The starting design was a 118-residue nanobody modelled against a helical face of a CFEM domain-containing protein from Aspergillus.

Target sequence: MKLSAIFAIGLASLAASQSINDVPKCAVPCLQDAVKSETSCGASDFKCACKGDNYKKVQSASTGCVIKACGQDVAIEQVVPAVQKLCGK

Starting nanobody: QVQLVESGGGLVQAGGSLRLSCAASGSTISNYVVGWYRQAPGKERELVAAIFVSLGTTYYADSVKGRFTISRDNAKNTVYLQMNSLKPEDTAVYYCAAYNLNLRRWYWGQGTQVTVSS

Here is the predicted structure of the unmutated complex.
């Protein structure tokens, strides 16, 4: 599996069994853009993005993009739970 | 399990306002995404607005942004949709739906009719 670019992006280590690979791929650019725009974290630094008020800011900024990119059903049923697991929420 | 009851629908003239209520019973909705969906005759059901109840963050479809507001009252275990500046194209059956993020299950209300006359 050639995931080196995705692996570098998905260095979130909050849950040992969880990674950015569990998040539907359609949502990843939306999340990275929101991290970049709403936090001082690196766009792929999801460990940083999961902390404190960053989580709320990123969720608020990314939700519209995720729904457009993934569809409303995938966004709610798959993306939201996957991001919660990634962040230990 | 949660049960959802919508209220507040009715007939209103264009430019008018309505407030829909979605009262939840059976359990608190703290770990739910609660959405208002609408379905007009011959159209697919669409997500109009959602609230992530634990965080209080919200989402709005482009067609209602600036006109509709979703909110919650945790003490009453209720989610609201304030609909302002209503247009005939807002005419639909409005459904409250809640998705339990842990159980990965949907719960749906019976729907309430909103009719906007010109």
């Amino acid at each position: 599996m050639k995931l080196s670019a995705i692996f570098a992006i998905g260095l979130a280590s909050l849950a040992a069994s969880q990674s950015i690979n569990d998040v539907p791929k359609c949502a990843v650019p939306c999340l990275q853009d929101a991290v970049k725009s709403e936090t001082s974290c690196g766009a792929s630094d999801f460990k940083c993005a999961c902390k404190g008020d960053n989580y709320k800011k990123v969720q608020s900024a990314s939700t519209g993009c995720v729904i457009k990119a993934c569809g409303q059903d995938v966004a709610i049923e798959q993306v939201v739970p996957a991001v919660q697991k990634l962040c230990g929420k | 399990q949660v049960q959802l009851v919508e209220s507040g629908g009715g007939l209103v003239q264009a430019g008018g306002s309505l407030r829909l209520s979605c009262a939840a019973s059976g359990s608190t909705i703290s770990n739910y995404v609660v959405g208002w969906y609408r379905q007009a005759p011959g159209k697919e059901r669409e997500l109009v607005a959602a609230i992530f109840v634990s965080l209080g963050t919200t989402y709005y479809a482009d067609s209602v942004k600036g006109r509709f507001t979703i909110s919650r009252d945790n003490a009453k275990n209720t989610v609201y949709l304030q609909m302002n500046s209503l247009k005939p194209e807002d005419t639909a059956v409005y459904y409250c739906a809640a998705y339990n993020l842990n159980l990965r299950r949907w719960y749906w209300g019976q729907g309430t009719q909103v009719t906007v006359s010109s």

Residues are numbered sequentially along each chain, not by an antibody scheme. The binder's CDR2 loop lay mainly along target residues Tyr55 to Ile67, while CDR3 covered Ile76, Glu77, Val80, Pro81 and Gln84. From the framework, Leu47 met target Gln72, and Asp62 formed a salt bridge with target Lys68. All structures and effects were computed, and none was measured in a laboratory. Each round made one or two swaps in the current lead, the best design up to that point, and was judged against it.

## Round 1: F52I and W106R

Together, F52I in CDR2 and W106R in CDR3 were predicted to be deleterious. Binder Phe52 had rested against target Gln59, Thr63 and Val80, whereas Ile52 reached only Val80. Binder Trp106 had covered target Ile76 and Glu77, hydrogen-bonding to the latter; Arg106 instead formed salt bridges with Asp73 and Glu77. The charge pairs apparently did not repay the lost packing, although neither swap could be blamed alone.

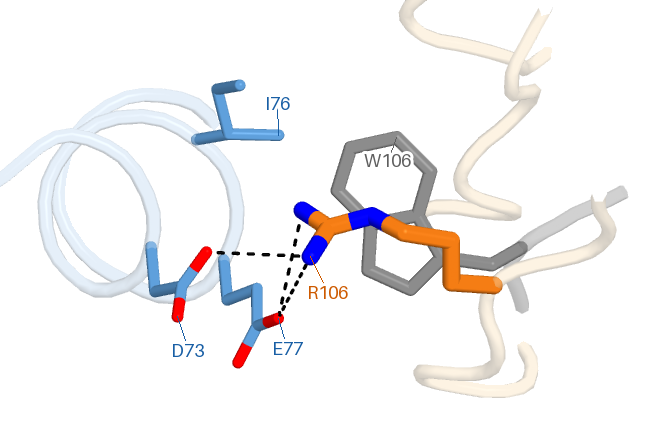
W106R beside target Asp73, Ile76 and Glu77, with the old side chain in gray, the new one in orange and target residues in blue. Here and below, any dashes link polar atoms that lie close in one sampled model; the discussion ignores those that don't recur across predictions.

## Round 2: Y59W and L101E

The variant carrying Y59W in CDR2 and L101E in CDR3 was predicted to bind far worse. Binder Tyr59 had lain on target Thr63, Gly64 and Ile67, and binder Leu101 on Val80, Pro81 and Gln84. The variant could not be placed reliably. The bulkier ring, the charge beside a largely nonpolar patch, or both may have been responsible.

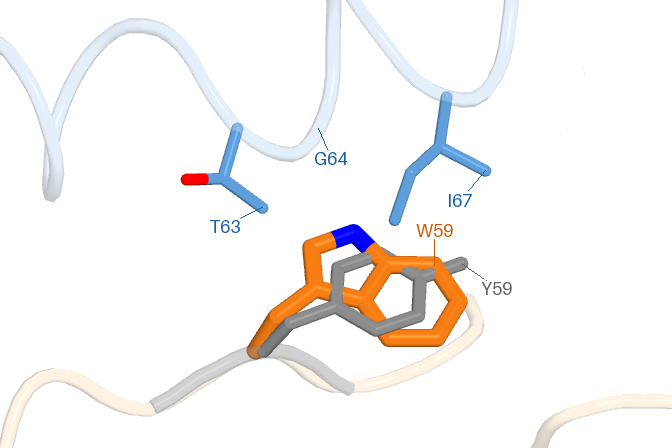
Y59W laid onto the earlier design's pose, with target Thr63, Gly64 and Ile67.

## Round 3: F52Y and L55F

Pairing F52Y with L55F, both in CDR2, was predicted to be strongly deleterious. Binder Leu55 had touched target Tyr55 and made a backbone hydrogen bond to Lys56. With no trustworthy pose for the variant, crowding by the added hydroxyl at position 52 or the ring at 55 remained a conjecture.

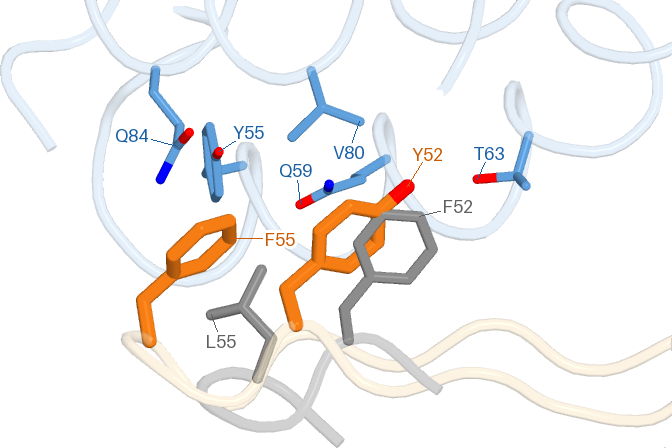
F52Y and L55F with target Tyr55, Gln59, Thr63, Val80 and Gln84.

## Round 4: Y59H

On its own, Y59H was predicted to worsen binding. Binder His59 still met target Thr63 and Ile67 but lost tyrosine's contact with Gly64. Glycine leaves a flat spot on a helix, which the smaller, more polar ring probably covered less well.

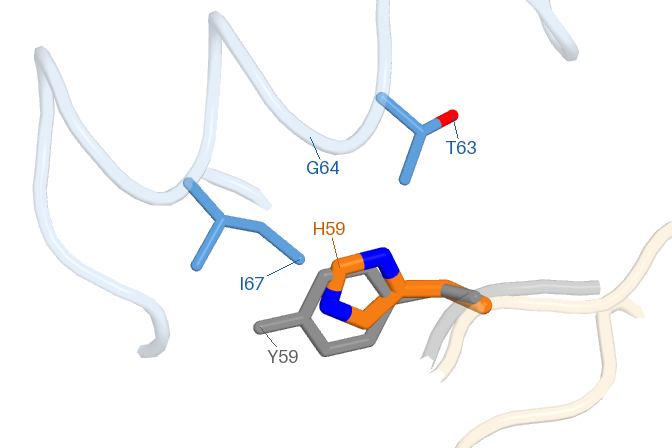
Y59H with target Thr63, Gly64 and Ile67.

## Round 5: Y99N

A large deleterious effect was predicted for Y99N in CDR3. Binder Tyr99 had leaned on target Ile76 and Glu77, and with asparagine the complex became uncertain. A short amide presumably could not replace a broad ring against the isoleucine and the carbon stem of the glutamate.

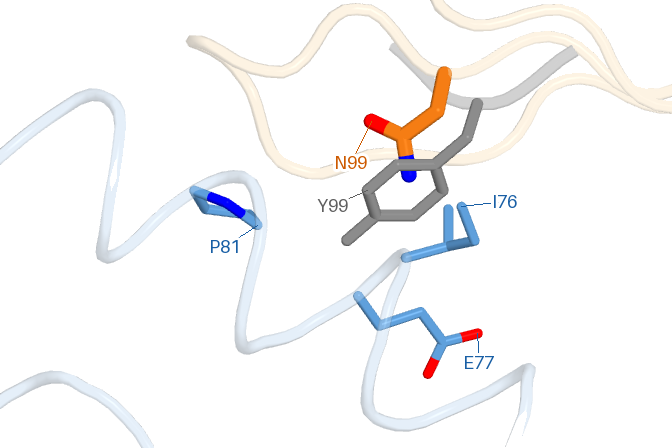
Y99N with target Ile76, Glu77 and Pro81.

## Round 6: F52V

With F52V, the nanobody was predicted to bind far worse. No dependable arrangement emerged for comparison with the fit of binder Phe52 against target Gln59, Thr63 and Val80. Valine is also hydrophobic, but may have been too short to fill this space.

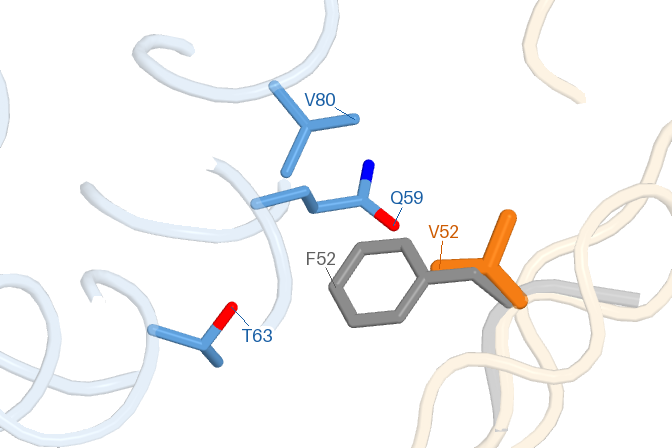
F52V overlaid on the earlier design's pose, with target Gln59, Thr63 and Val80.

## Round 7: F52Y and Y99S

Combining F52Y with Y99S was predicted to be highly deleterious, and left the binding geometry unresolved. Serine removed the binder ring that had covered target Ile76 and Glu77, echoing round 5. The new hydroxyl at position 52, which had faced target Gln59, Thr63 and Val80, could also have contributed.

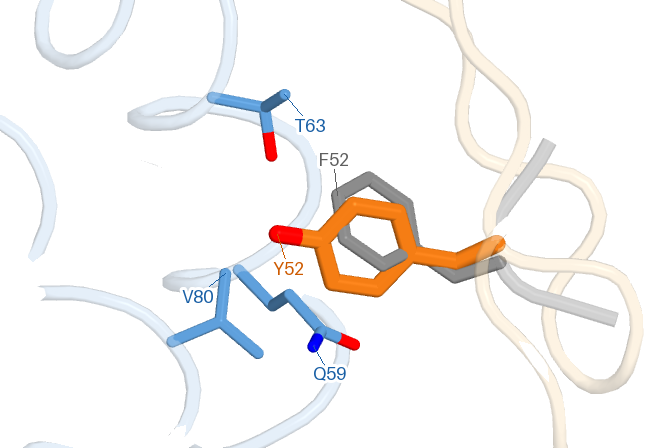
F52Y with target Gln59, Thr63 and Val80.

## Round 8: Y99F

Y99F was predicted to be beneficial, and this variant became the current lead. Binder Phe99 sat against target Ile76 and Glu77 just as tyrosine had, so the contacts did not explain the gain. One possibility is that the ring did the useful work, while the hydroxyl had to shed water without finding a partner.

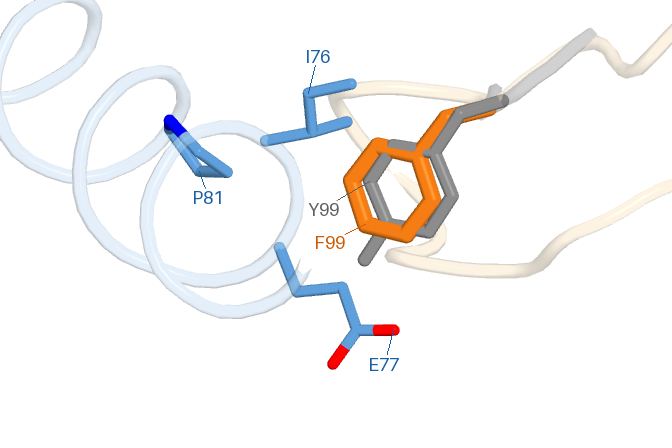
Y99F with target Ile76, Glu77 and Pro81.

## Round 9: Y59E

Much worse binding was predicted for Y59E. The swap removed the binder ring lying over target Thr63, Gly64 and Ile67, and no credible pose remained. That uncharged patch probably offered a carboxylate little in return for burial.

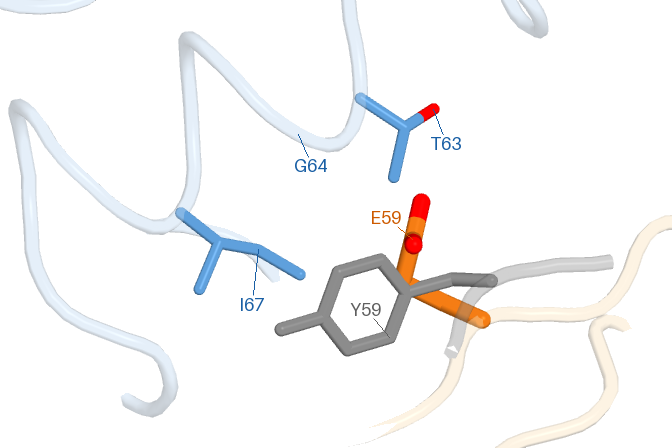
Y59E with target Thr63, Gly64 and Ile67.

## Round 10: V33D

The CDR1 swap V33D was predicted to be deleterious. Both old and new side chains only grazed target Val80, but the contacts of CDR2 shifted. Binder Phe52 traded target Gln59 for Ile76, and binder Leu55 traded Tyr55 for Val80. Binder Thr57 lost its hydrogen bond to Gln59, while binder Ser54 gained a backbone one to Tyr55. The charge may therefore have acted indirectly, by unsettling the neighbouring loop.

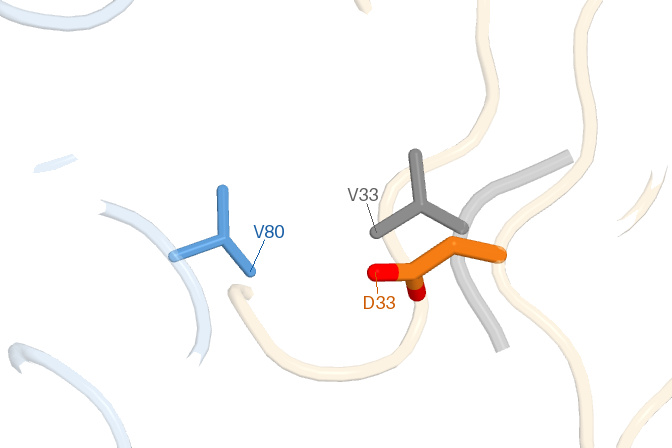
V33D with target Val80.

## Round 11: F99L

The F99L variant was predicted to bind far worse than the current lead, and its placement was unreliable. Leucine kept binder position 99 nonpolar, so hydrophobicity alone seemed insufficient. Taken with the earlier swaps here, this suggested that target Ile76 and Glu77 favored a flat aromatic face.

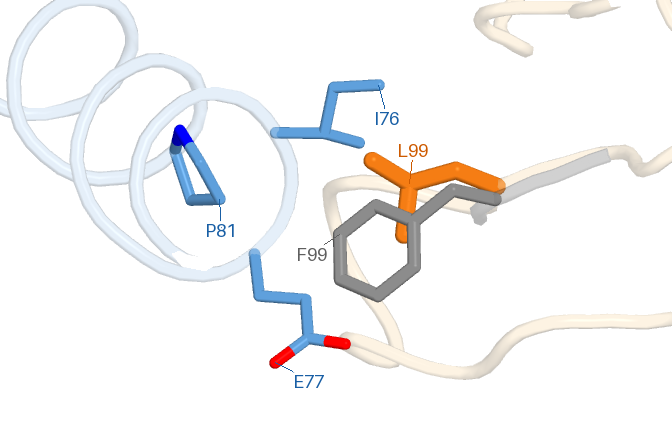
F99L superimposed on the earlier design's pose, with target Ile76, Glu77 and Pro81.

## Round 12: F52M and T57S

The CDR2 swaps F52M and T57S were jointly predicted to be deleterious. Binder Met52 kept target Val80 but gave up Gln59 and Thr63. Binder Thr57 had touched target Lys56 and hydrogen-bonded to Gln59, whereas Ser57 merely brushed Gln59 and Ser60. A backbone hydrogen bond between binder Arg45 and target Gln72 also disappeared. A looser fit was a plausible cause, though the share of each swap was unknown.

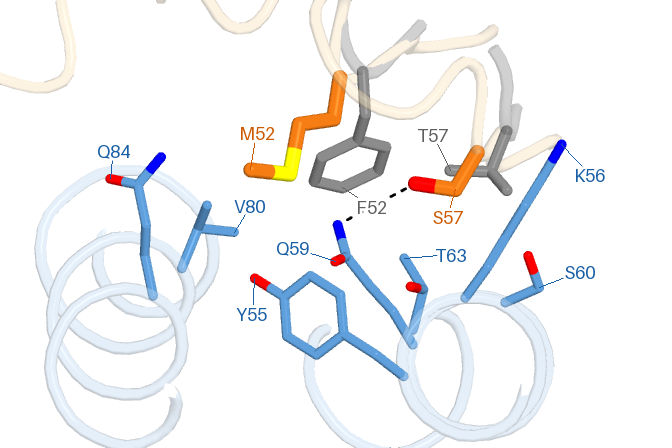
F52M and T57S with target Tyr55, Lys56, Gln59, Ser60, Thr63, Val80 and Gln84.

## Round 13: F52I and L55I

Better binding was predicted for F52I with L55I, and both joined Phe99 in the current lead. Binder Ile52 retained only target Val80. Binder Ile55 preserved leucine's contact with target Tyr55 and the backbone hydrogen bond to Lys56, and also reached Gln59. Binder Thr57 moved its hydrogen bond from Gln59 to Ser60, while binder Arg45 and Leu47 lost their backbone bonds to target Gln72.

Ile55 may have covered the part of Gln59 that Phe52 vacated. Since F52I had also appeared in the deleterious pair of round 1 and was never tried alone, its own effect remained unknown.

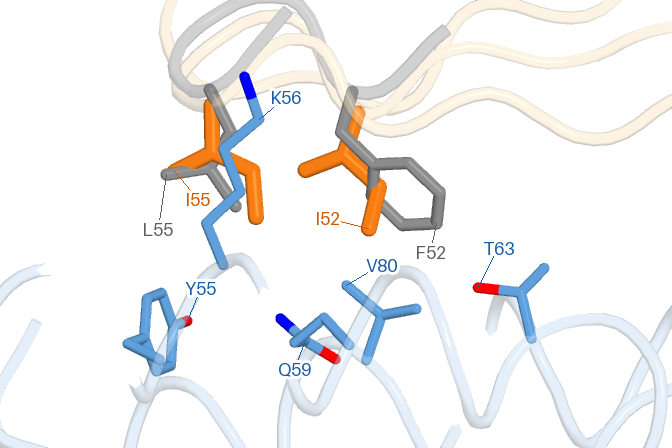
L55I and F52I with target Tyr55, Lys56, Gln59, Thr63 and Val80.

## Round 14: T57V and N102D

T57V, made alongside N102D in CDR3, gave a variant predicted to bind better, and both swaps were carried forward. Binder Val57 gave up threonine's hydrogen bond to target Ser60 but nestled against both Gln59 and Ser60. Binder Asn102 had hydrogen-bonded to target Gln84, which Asp102 scarcely reached. Valine resembles threonine with a methyl in place of the hydroxyl, so better packing may have outweighed the lost bonds, but an effect of the new charge could not be excluded.

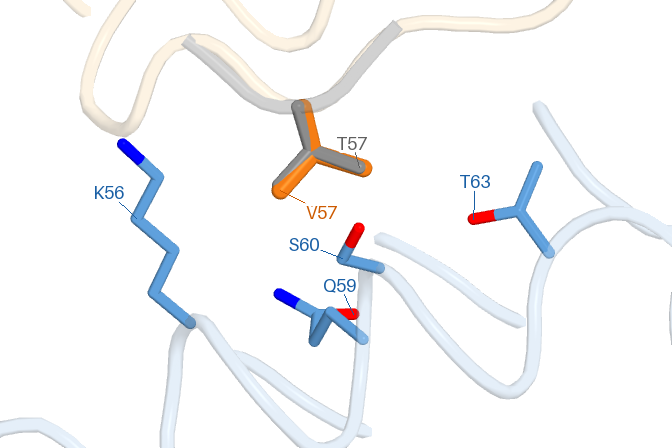
T57V with target Lys56, Gln59, Ser60 and Thr63.

## Round 15: I55T

I55T was predicted to be roughly neutral, so the current lead kept isoleucine. Binder Thr55 stayed against target Tyr55 and replaced packing on Gln59 with a hydrogen bond, but lacked the backbone bond to Lys56. Elsewhere, binder Ile52 gained target Gln59, while binder Val33 and Leu101 lost their packing on Val80 and Gln84, respectively. Gains and losses appeared to cancel.

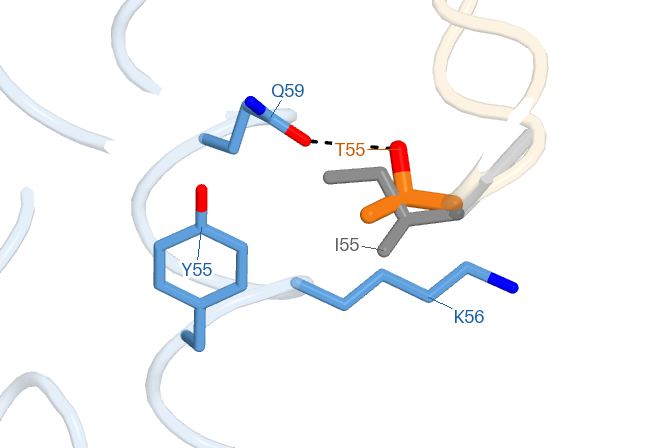
I55T with target Tyr55, Lys56 and Gln59.

## Round 16: I55W and Y59Q

The combination of I55W and Y59Q was predicted to be severely deleterious and was not kept. Binder Trp55 held target Tyr55 and the backbone bond to Lys56, leaning on Lys56 instead of Gln59. The glutamine at binder position 59 still met target Thr63 and Ile67. Binder Ile52 gained target Gln59, and binder Val33 lost Val80. These modest shifts did not account for so large a drop, although rounds 4 and 9 made the loss of Tyr59 a reasonable suspect.

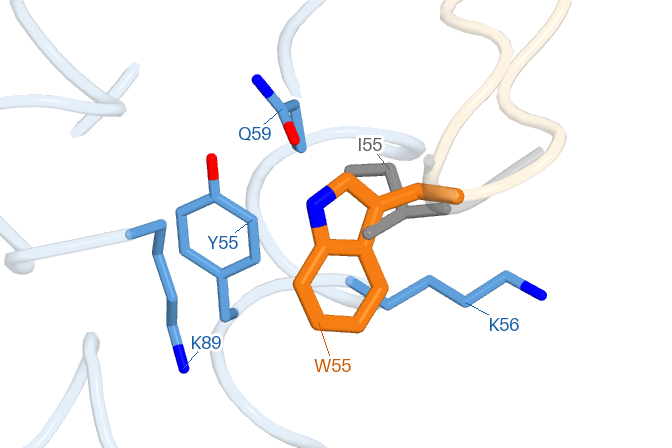
I55W with target Tyr55, Lys56, Gln59 and Lys89.

## The resulting design and its interface

The best design overall came from round 14 and carried F52I, L55I, T57V, Y99F and N102D. It was predicted to bind far better than the start, with a confidently modelled interface.

Final nanobody: QVQLVESGGGLVQAGGSLRLSCAASGSTISNYVVGWYRQAPGKERELVAAIIVSIGVTYYADSVKGRFTISRDNAKNTVYLQMNSLKPEDTAVYYCAAFNLDLRRWYWGQGTQVTVSS

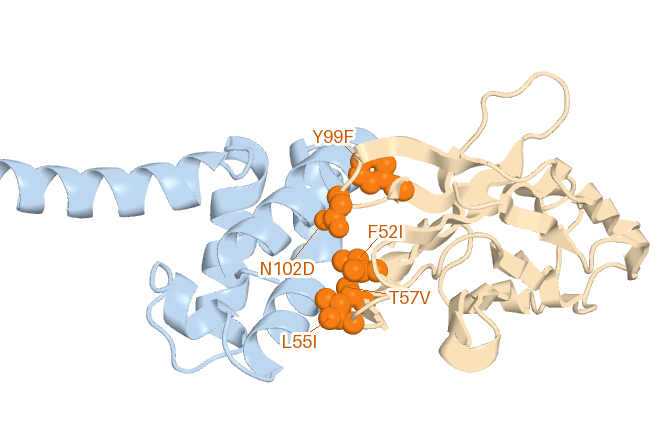
The whole final complex, with the target in pale blue, the binder in pale orange and side chains that differ from the start as orange spheres.

The predictions favored a binder that laid aromatic rings on the target's helices. The clearest preferences, supported by single swaps, were for phenylalanine at binder position 99, over target Ile76 and Glu77, and tyrosine at 59, over Thr63 and Ile67. Binder Trp106 also covered Ile76 and hydrogen-bonded to Glu77, while binder Leu101 spanned Val80, Pro81 and Gln84. Both seemed worth keeping, though each was changed only within a pair.

In CDR2, the favored combination was compact, branched and nonpolar: Ile52 against target Val80, Ile55 against Tyr55 and Gln59, and Val57 against Gln59 and Ser60. Threonine was tolerated at binder position 55.

The predictions disfavored non-aromatic residues at binder position 99, replacement of Tyr59, shortening position 52 to valine, and aspartate at 33. On the weaker evidence of paired swaps, they also argued against tyrosine at 52, large rings at 55, glutamate at 101 and arginine at 106. Overall, they favored well-fitted packing over added charge or the preservation of every hydrogen bond.